Substitutions in a minibinder against a VapC family toxin

The target, a type II toxin-antitoxin system VapC family toxin from unclassified Spirochaetota: MKALDTNIIIRFLVNDDRKQGEAVKTLFIKAERRGESFFISNTVLLETIYVLDSVYEYDRQEILNALELMSMMKILVFENPVVVHDLIRSGRKSTVELEDLLVGLIAREHGCETTITFDKKAAASKLFEMLR

The starting binder, 90 residues long: SEIAEALEEVIEATLELLEEAIETKGDAIAYYFEAMKKFDDRAAEVGDDDDPETQKAKKEAKKKLVAKIMIILIEAFLNGKDDKAAHELR

Binder helix 2 lies against target Phe12, Val24 and Phe28, while helix 3 covers target Leu13, Leu69 and Met72. Around this hydrophobic surface sit polar target residues, including Asn15, Glu32, Glu62 and Glu68. All structures and changes in binding here are computed, not measured. Each step makes substitutions in the parent sequence, the best binder so far.

1. Q: Binder Ile74, in helix 3, rests against target Asn65, Glu68, Leu69 and Met72, while loop residue Glu88 grazes target Lys74. What do Ile74→Ala and Glu88→Lys do?

A: They bring a large predicted loss, so the parent sequence stays. Ala74 hardly reaches the target, and Lys88 has no lasting partner. Shortening the isoleucine probably leaves a hydrophobic gap, though the charge reversal may contribute.

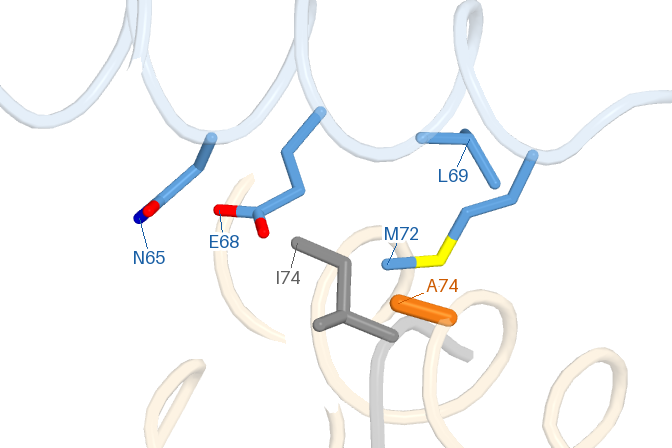
Ile74→Ala beside target Asn65, Glu68, Leu69 and Met72, with the old side chain gray, the new one orange and target residues blue. These views use one predicted model apiece and draw its polar contacts as dashes; the description keeps to bonds found in a majority of the models.

2. Q: Binder loop residue Asp27 sits near the like charge of target Glu32, Ile29 in helix 2 touches target Met73 and Ile75, and Ala67 in helix 3 brushes target Glu62. What follows from Asp27→Phe, Ile29→Leu and Ala67→Val?

A: The modelled interface improves, and all three are carried forward. Leu29 meets target Phe12, Phe28, Glu32 and Ile75, its backbone hydrogen-bonding to that glutamate. Val67 rests on target Glu62, while Phe27 makes no stable contact. Fuller packing and less repulsion could both matter.

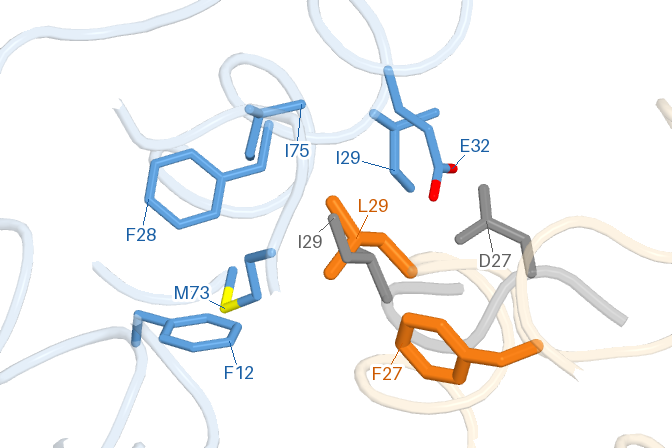
Ile29→Leu and Asp27→Phe with target Phe12, Phe28, Glu32 and Ile75.

3. Q: Binder Tyr32, in helix 2, lies against target Phe12 and hydrogen-bonds to its backbone. Binder Ala28 skims target Glu32, and binder Asp40 skims target Asn15 and Arg18. How do Ala28→Arg, Tyr32→Phe and Asp40→Leu fare?

A: They are predicted to be severely damaging and are dropped. The binder cannot be placed reliably, so its new contacts are unknown. Losing the tyrosine's hydrogen-bonding hydroxyl is one possible cause.

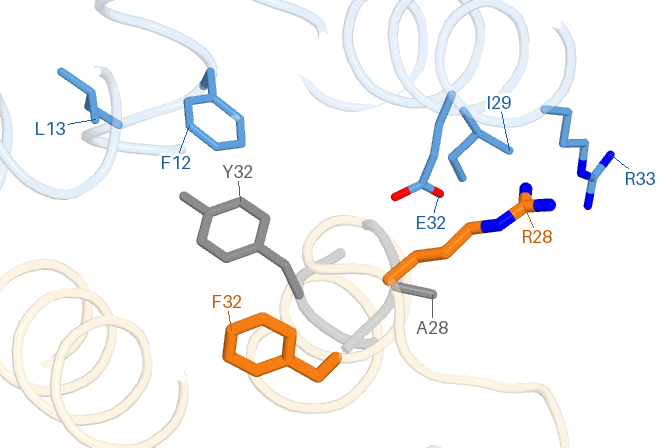
Tyr32→Phe and Ala28→Arg, laid onto the parent's pose, with target Phe12, Leu13 and Glu32.

4. Q: Binder Val10, in helix 1, has no regular target partner, whereas Val67 leans on target Glu62. What about Val10→Ile with Val67→Ala?

A: The pair is expected to reduce affinity, and both valines stay. Ala67 scarcely reaches the glutamate, suggesting that valine's extra carbons supply useful packing, although an effect of Ile10 on the fold is possible.

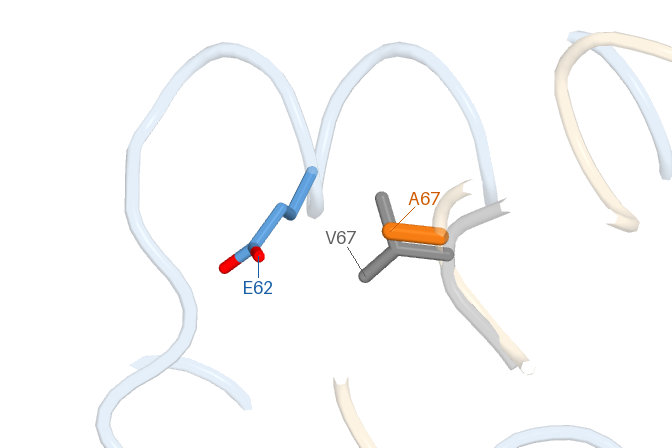
Val67→Ala beside target Glu62.

5. Q: Binder Phe77, in helix 3, covers target Leu69 and Met72, and loop residue Asp82 just reaches target Lys74. What comes of Phe77→Leu and Asp82→Tyr?

A: The result is a predicted gain, and both join the parent sequence. Leu77 keeps target Met72, Tyr82 lies against target Lys74, and binder His87 now touches and hydrogen-bonds to target Glu32. The aromatic ring may suit lysine's long hydrocarbon stem, but neither substitution is tested alone.

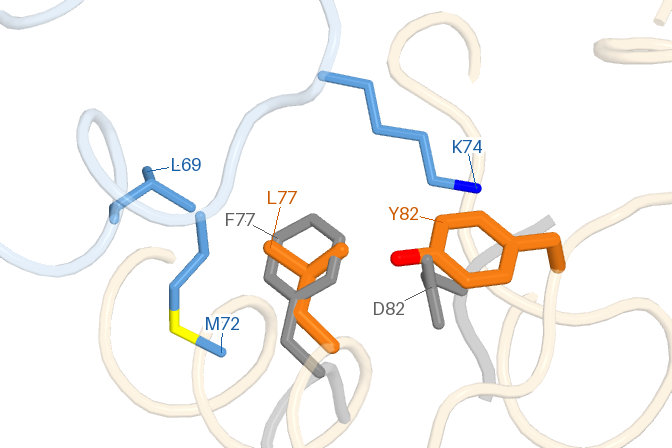
Phe77→Leu and Asp82→Tyr with target Leu69, Met72 and Lys74.

6. Q: In binder helix 3, Leu73 contacts target Leu69 and Leu78 contacts target Met72. What happens with Leu73→Gly and Leu78→Lys?

A: The modelled interface deteriorates, and the pair is set aside. Gly73 nearly loses target Leu69, while Lys78 keeps target Met72 and forms a salt bridge with target Glu68. Glycine removes packing and tends to destabilize helices, which may outweigh the new bridge.

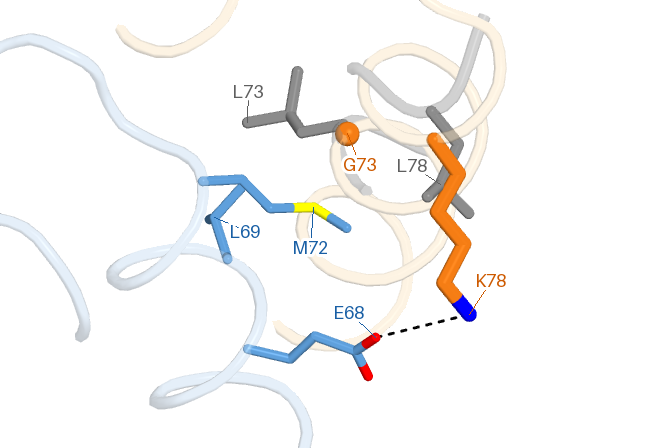
Leu78→Lys and Leu73→Gly with target Glu68, Leu69 and Met72.

7. Q: Binder Leu29 and Phe33 share target Phe12 and Phe28, and Phe33 also meets target Val24, Lys25 and Ile29. How does the design respond to Leu29→Phe and Phe33→His?

A: A large loss is predicted, and neither is kept. No dependable arrangement of the complex emerges. A ring at position 29 may crowd the site, and polar histidine may suit this hydrophobic patch poorly.

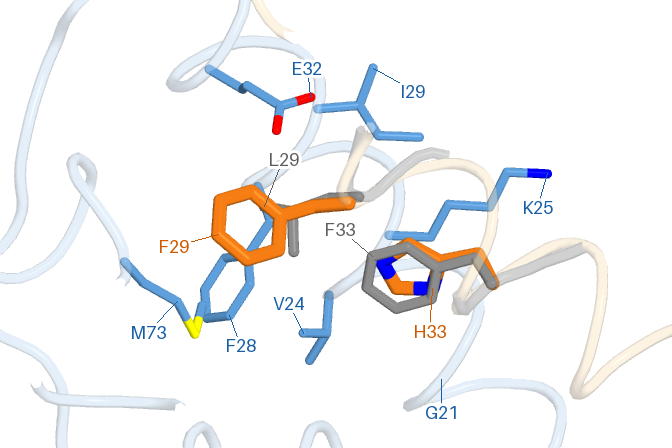
Leu29→Phe and Phe33→His, laid onto the parent's pose, with target Val24, Lys25, Phe28 and Glu32.

8. Q: Binder Asp49, in a loop, and Glu60, in helix 3, have no steady partners, while Leu73 touches target Leu69. What is the effect of Asp49→Ser, Glu60→Ala and Leu73→Gly?

A: They are expected to hurt and are discarded. Ser49 and Ala60 remain unengaged, and Gly73 only grazes target Leu69. Two losses sharing this glycine suggest that the leucine matters.

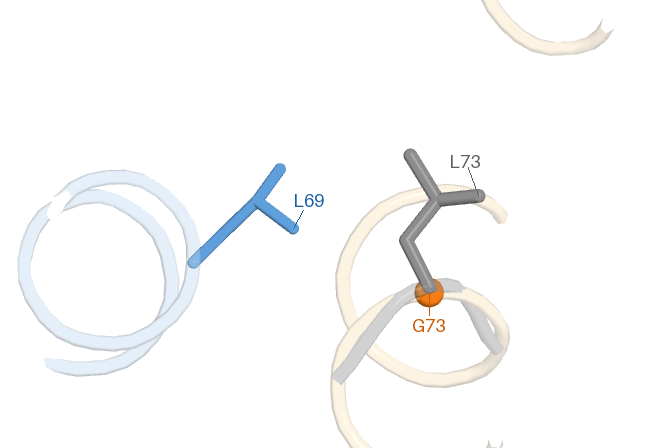
Leu73→Gly beside target Leu69.

9. Q: Binder Glu16 and Leu17, in helix 1, make no lasting target contact, and Ile71, in helix 3, brushes target Asn65. Where do Glu16→Lys, Leu17→Phe and Ile71→Pro lead?

A: They are predicted to be tolerated, with little change, so the parent sequence stands. Pro71 still brushes target Asn65. Binder Met70 shifts from target Ala66 to Leu69, and binder Lys63 loses a salt bridge to target Glu62. Proline often disrupts helices, but a local adjustment seems to accommodate it here.

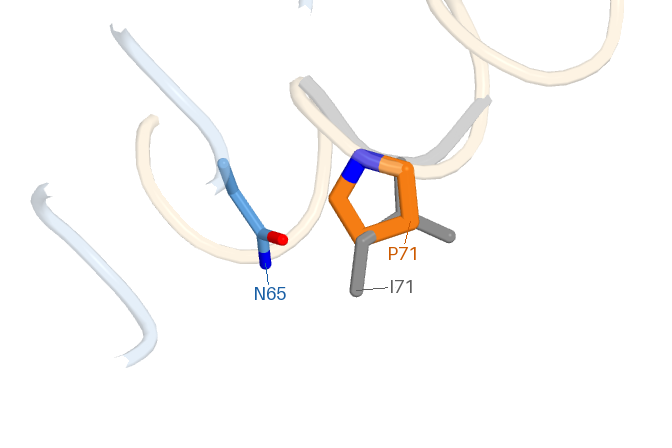
Ile71→Pro beside target Asn65.

10. Q: Binder Ile74 contacts target Asn65, Glu68 and Leu69; binder Leu77 touches target Met72; and loop residue Ala86 skims target Glu32 and Arg33. What do Ile74→Leu, Leu77→Ile and Ala86→Ile bring?

A: They are expected to reduce affinity sharply and are not adopted. Leu74 trades target Asn65 and Leu69 for Met72, which Ile77 also touches. Ile86 settles on target Glu32, while binder His87 loses its hold there. Altered branching at position 74 or displacement of the histidine could be responsible.

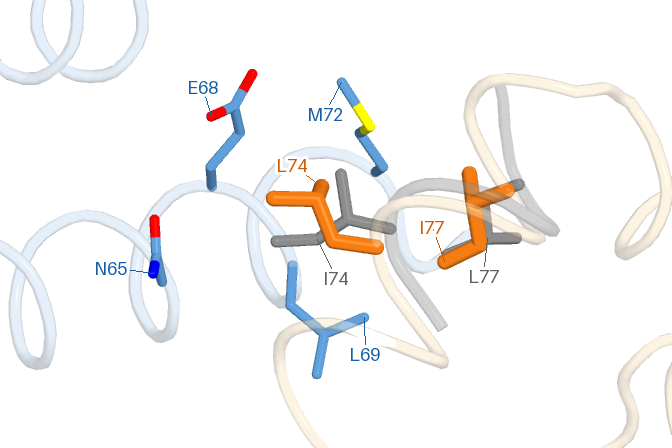
Ile74→Leu and Leu77→Ile with target Asn65, Glu68, Leu69 and Met72.

11. Q: Binder Asp41, in helix 2, currently lacks a stable partner, and Val67 sits against target Glu62. What about Asp41→Tyr and Val67→Tyr?

A: The modelled interface deteriorates badly, leaving the parent sequence unchanged. The binder's placement is too uncertain to read contacts from. Tyrosine may be too large where valine fits, though position 41 cannot be excluded.

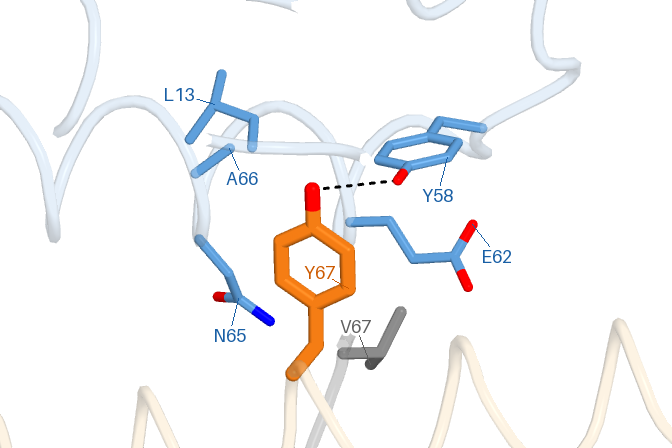
Val67→Tyr with target Leu13, Tyr58, Glu62, Asn65 and Ala66.

12. Q: Binder Lys37, in helix 2, lies near the positive charge of target Arg18, while Ala57, in helix 3, has no regular contact. How do Lys37→Asp and Ala57→Leu turn out?

A: Predicted binding is about the same, and neither is retained. Asp37 forms a salt bridge with target Lys25 but also approaches target Glu22, so attraction and repulsion may cancel. Leu57 finds no partner.

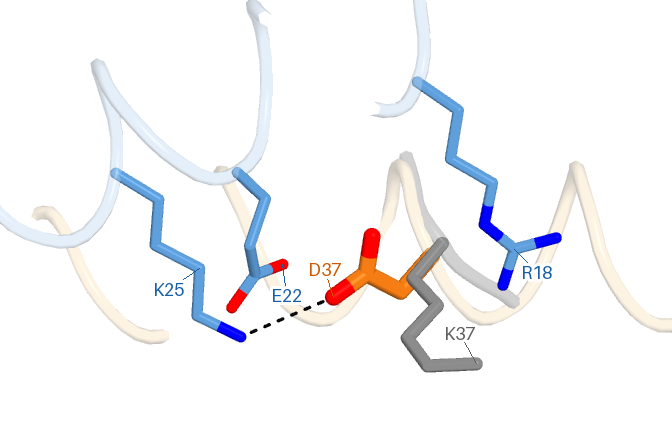
Lys37→Asp with target Arg18, Glu22 and Lys25.

13. Q: Binder Ile74 and Leu77 together cover target Asn65, Glu68, Leu69 and Met72. What results from Ile74→Tyr and Leu77→Phe?

A: This pair is expected to hurt greatly and is rejected. No trustworthy binding geometry is found. Since earlier parent sequences accommodate Phe77, the bulky tyrosine is the likelier cause.

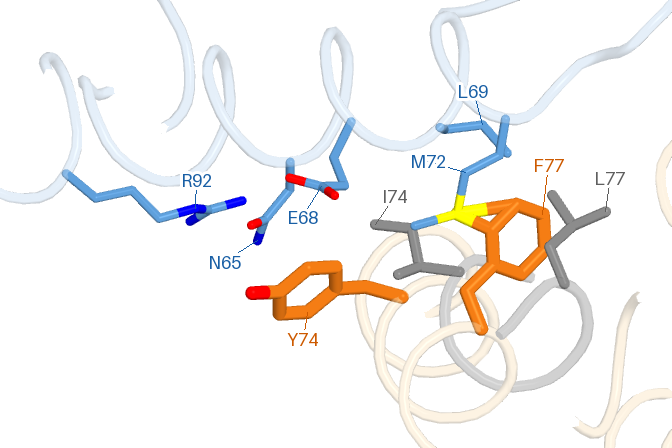
Ile74→Tyr and Leu77→Phe with target Asn65, Glu68, Leu69 and Met72.

14. Q: Binder Phe33 occupies the patch around target Phe12 and Phe28. Binder Ala30, also in helix 2, grazes target Ile29 and Glu32, and binder Ala86 grazes target Glu32 and Arg33. What follows from Ala30→Asn, Phe33→Leu and Ala86→Phe?

A: The predicted loss is large, and none is kept. With no reliable placement, contacts cannot explain it. Both steps that replace Phe33 fare badly, hinting that its broad nonpolar ring matters.

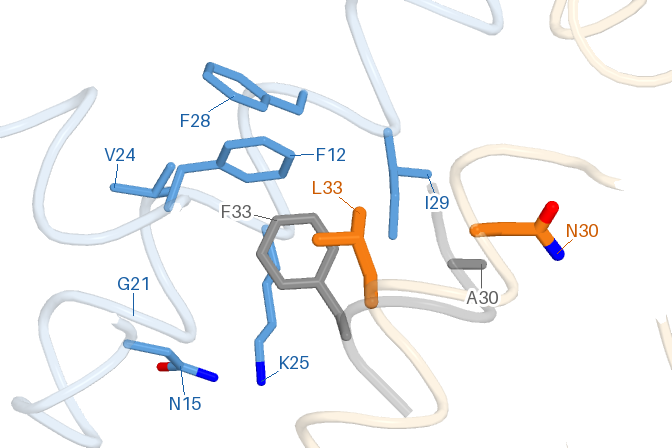
Phe33→Leu and Ala30→Asn with target Phe12, Val24, Phe28 and Ile29.

15. Q: Binder Ile71 lightly touches target Asn65, and Leu78 rests on target Met72. What happens when Ile71→Pro and Leu78→Lys come together?

A: They are predicted to be advantageous, and both enter the parent sequence. Lys78 forms a salt bridge with target Glu68 while still touching target Met72; Pro71 keeps only slight contact. Given the neutral result with proline in step 9, lysine is the likelier contributor, its benefit perhaps masked by Gly73 in step 6.

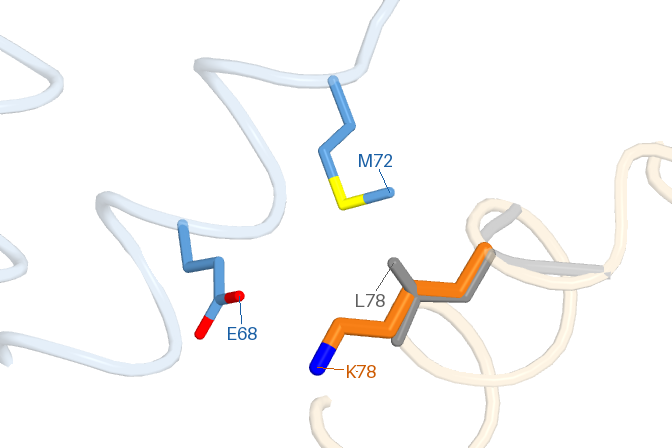
Leu78→Lys with target Glu68 and Met72.

16. Q: Binder Phe27 now skims target Glu32, and Asp41 has no steady partner. What do Phe27→Leu and Asp41→Met do?

A: They produce a large predicted loss and are dropped. Neither new side chain engages the target consistently. Binder Leu29 loses target Ile75, and the binder's tail rearranges, gaining some contacts and losing others. These indirect changes do not clearly explain so large an effect.

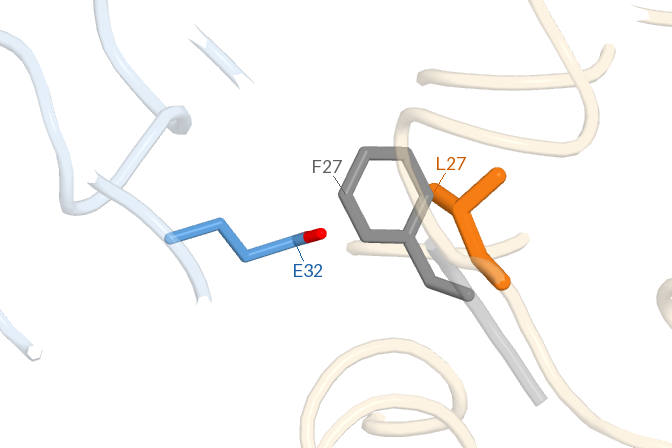
Phe27→Leu beside target Glu32.

The best design comes from step 15 and carries Asp27→Phe, Ile29→Leu, Ala67→Val, Ile71→Pro, Phe77→Leu, Leu78→Lys and Asp82→Tyr. Together they are expected to enhance affinity greatly over the start, and the interface is modelled with confidence.

Its sequence: SEIAEALEEVIEATLELLEEAIETKGFALAYYFEAMKKFDDRAAEVGDDDDPETQKAKKEAKKKLVVKIMPILIEALKNGKYDKAAHELR

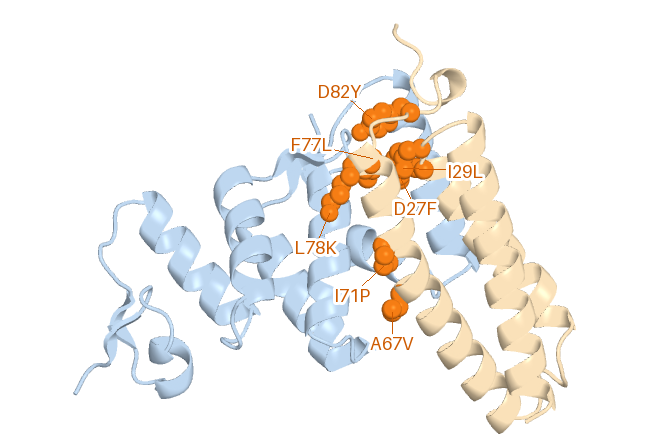
The final complex, with the target pale blue, the binder pale orange and side chains that differ from the start as orange spheres.

What does this target want from a binder? Because substitutions always come in groups here, preferences at single positions are inferences. On helix 2, the predictions favor Leu29 and Phe33 against the hydrophobic patch around target Phe12 and Phe28, with Tyr32 hydrogen-bonding to the target backbone. On helix 3, they favor closely fitted aliphatic side chains: Val67 on target Glu62, Leu73 and Ile74 on target Leu69, and Leu77 on target Met72. At the edges, they favor Lys78 paired with target Glu68, an aromatic residue at position 82 against target Lys74, and phenylalanine at position 27.

The predictions argue against glycine at binder position 73, alanine or tyrosine at 67, and histidine or leucine at 33, and show no benefit from a salt bridge that brings a new repulsion with it. Binder Ile74 appears especially worth keeping, since alanine, tyrosine and even its isomer leucine each accompany a large predicted loss.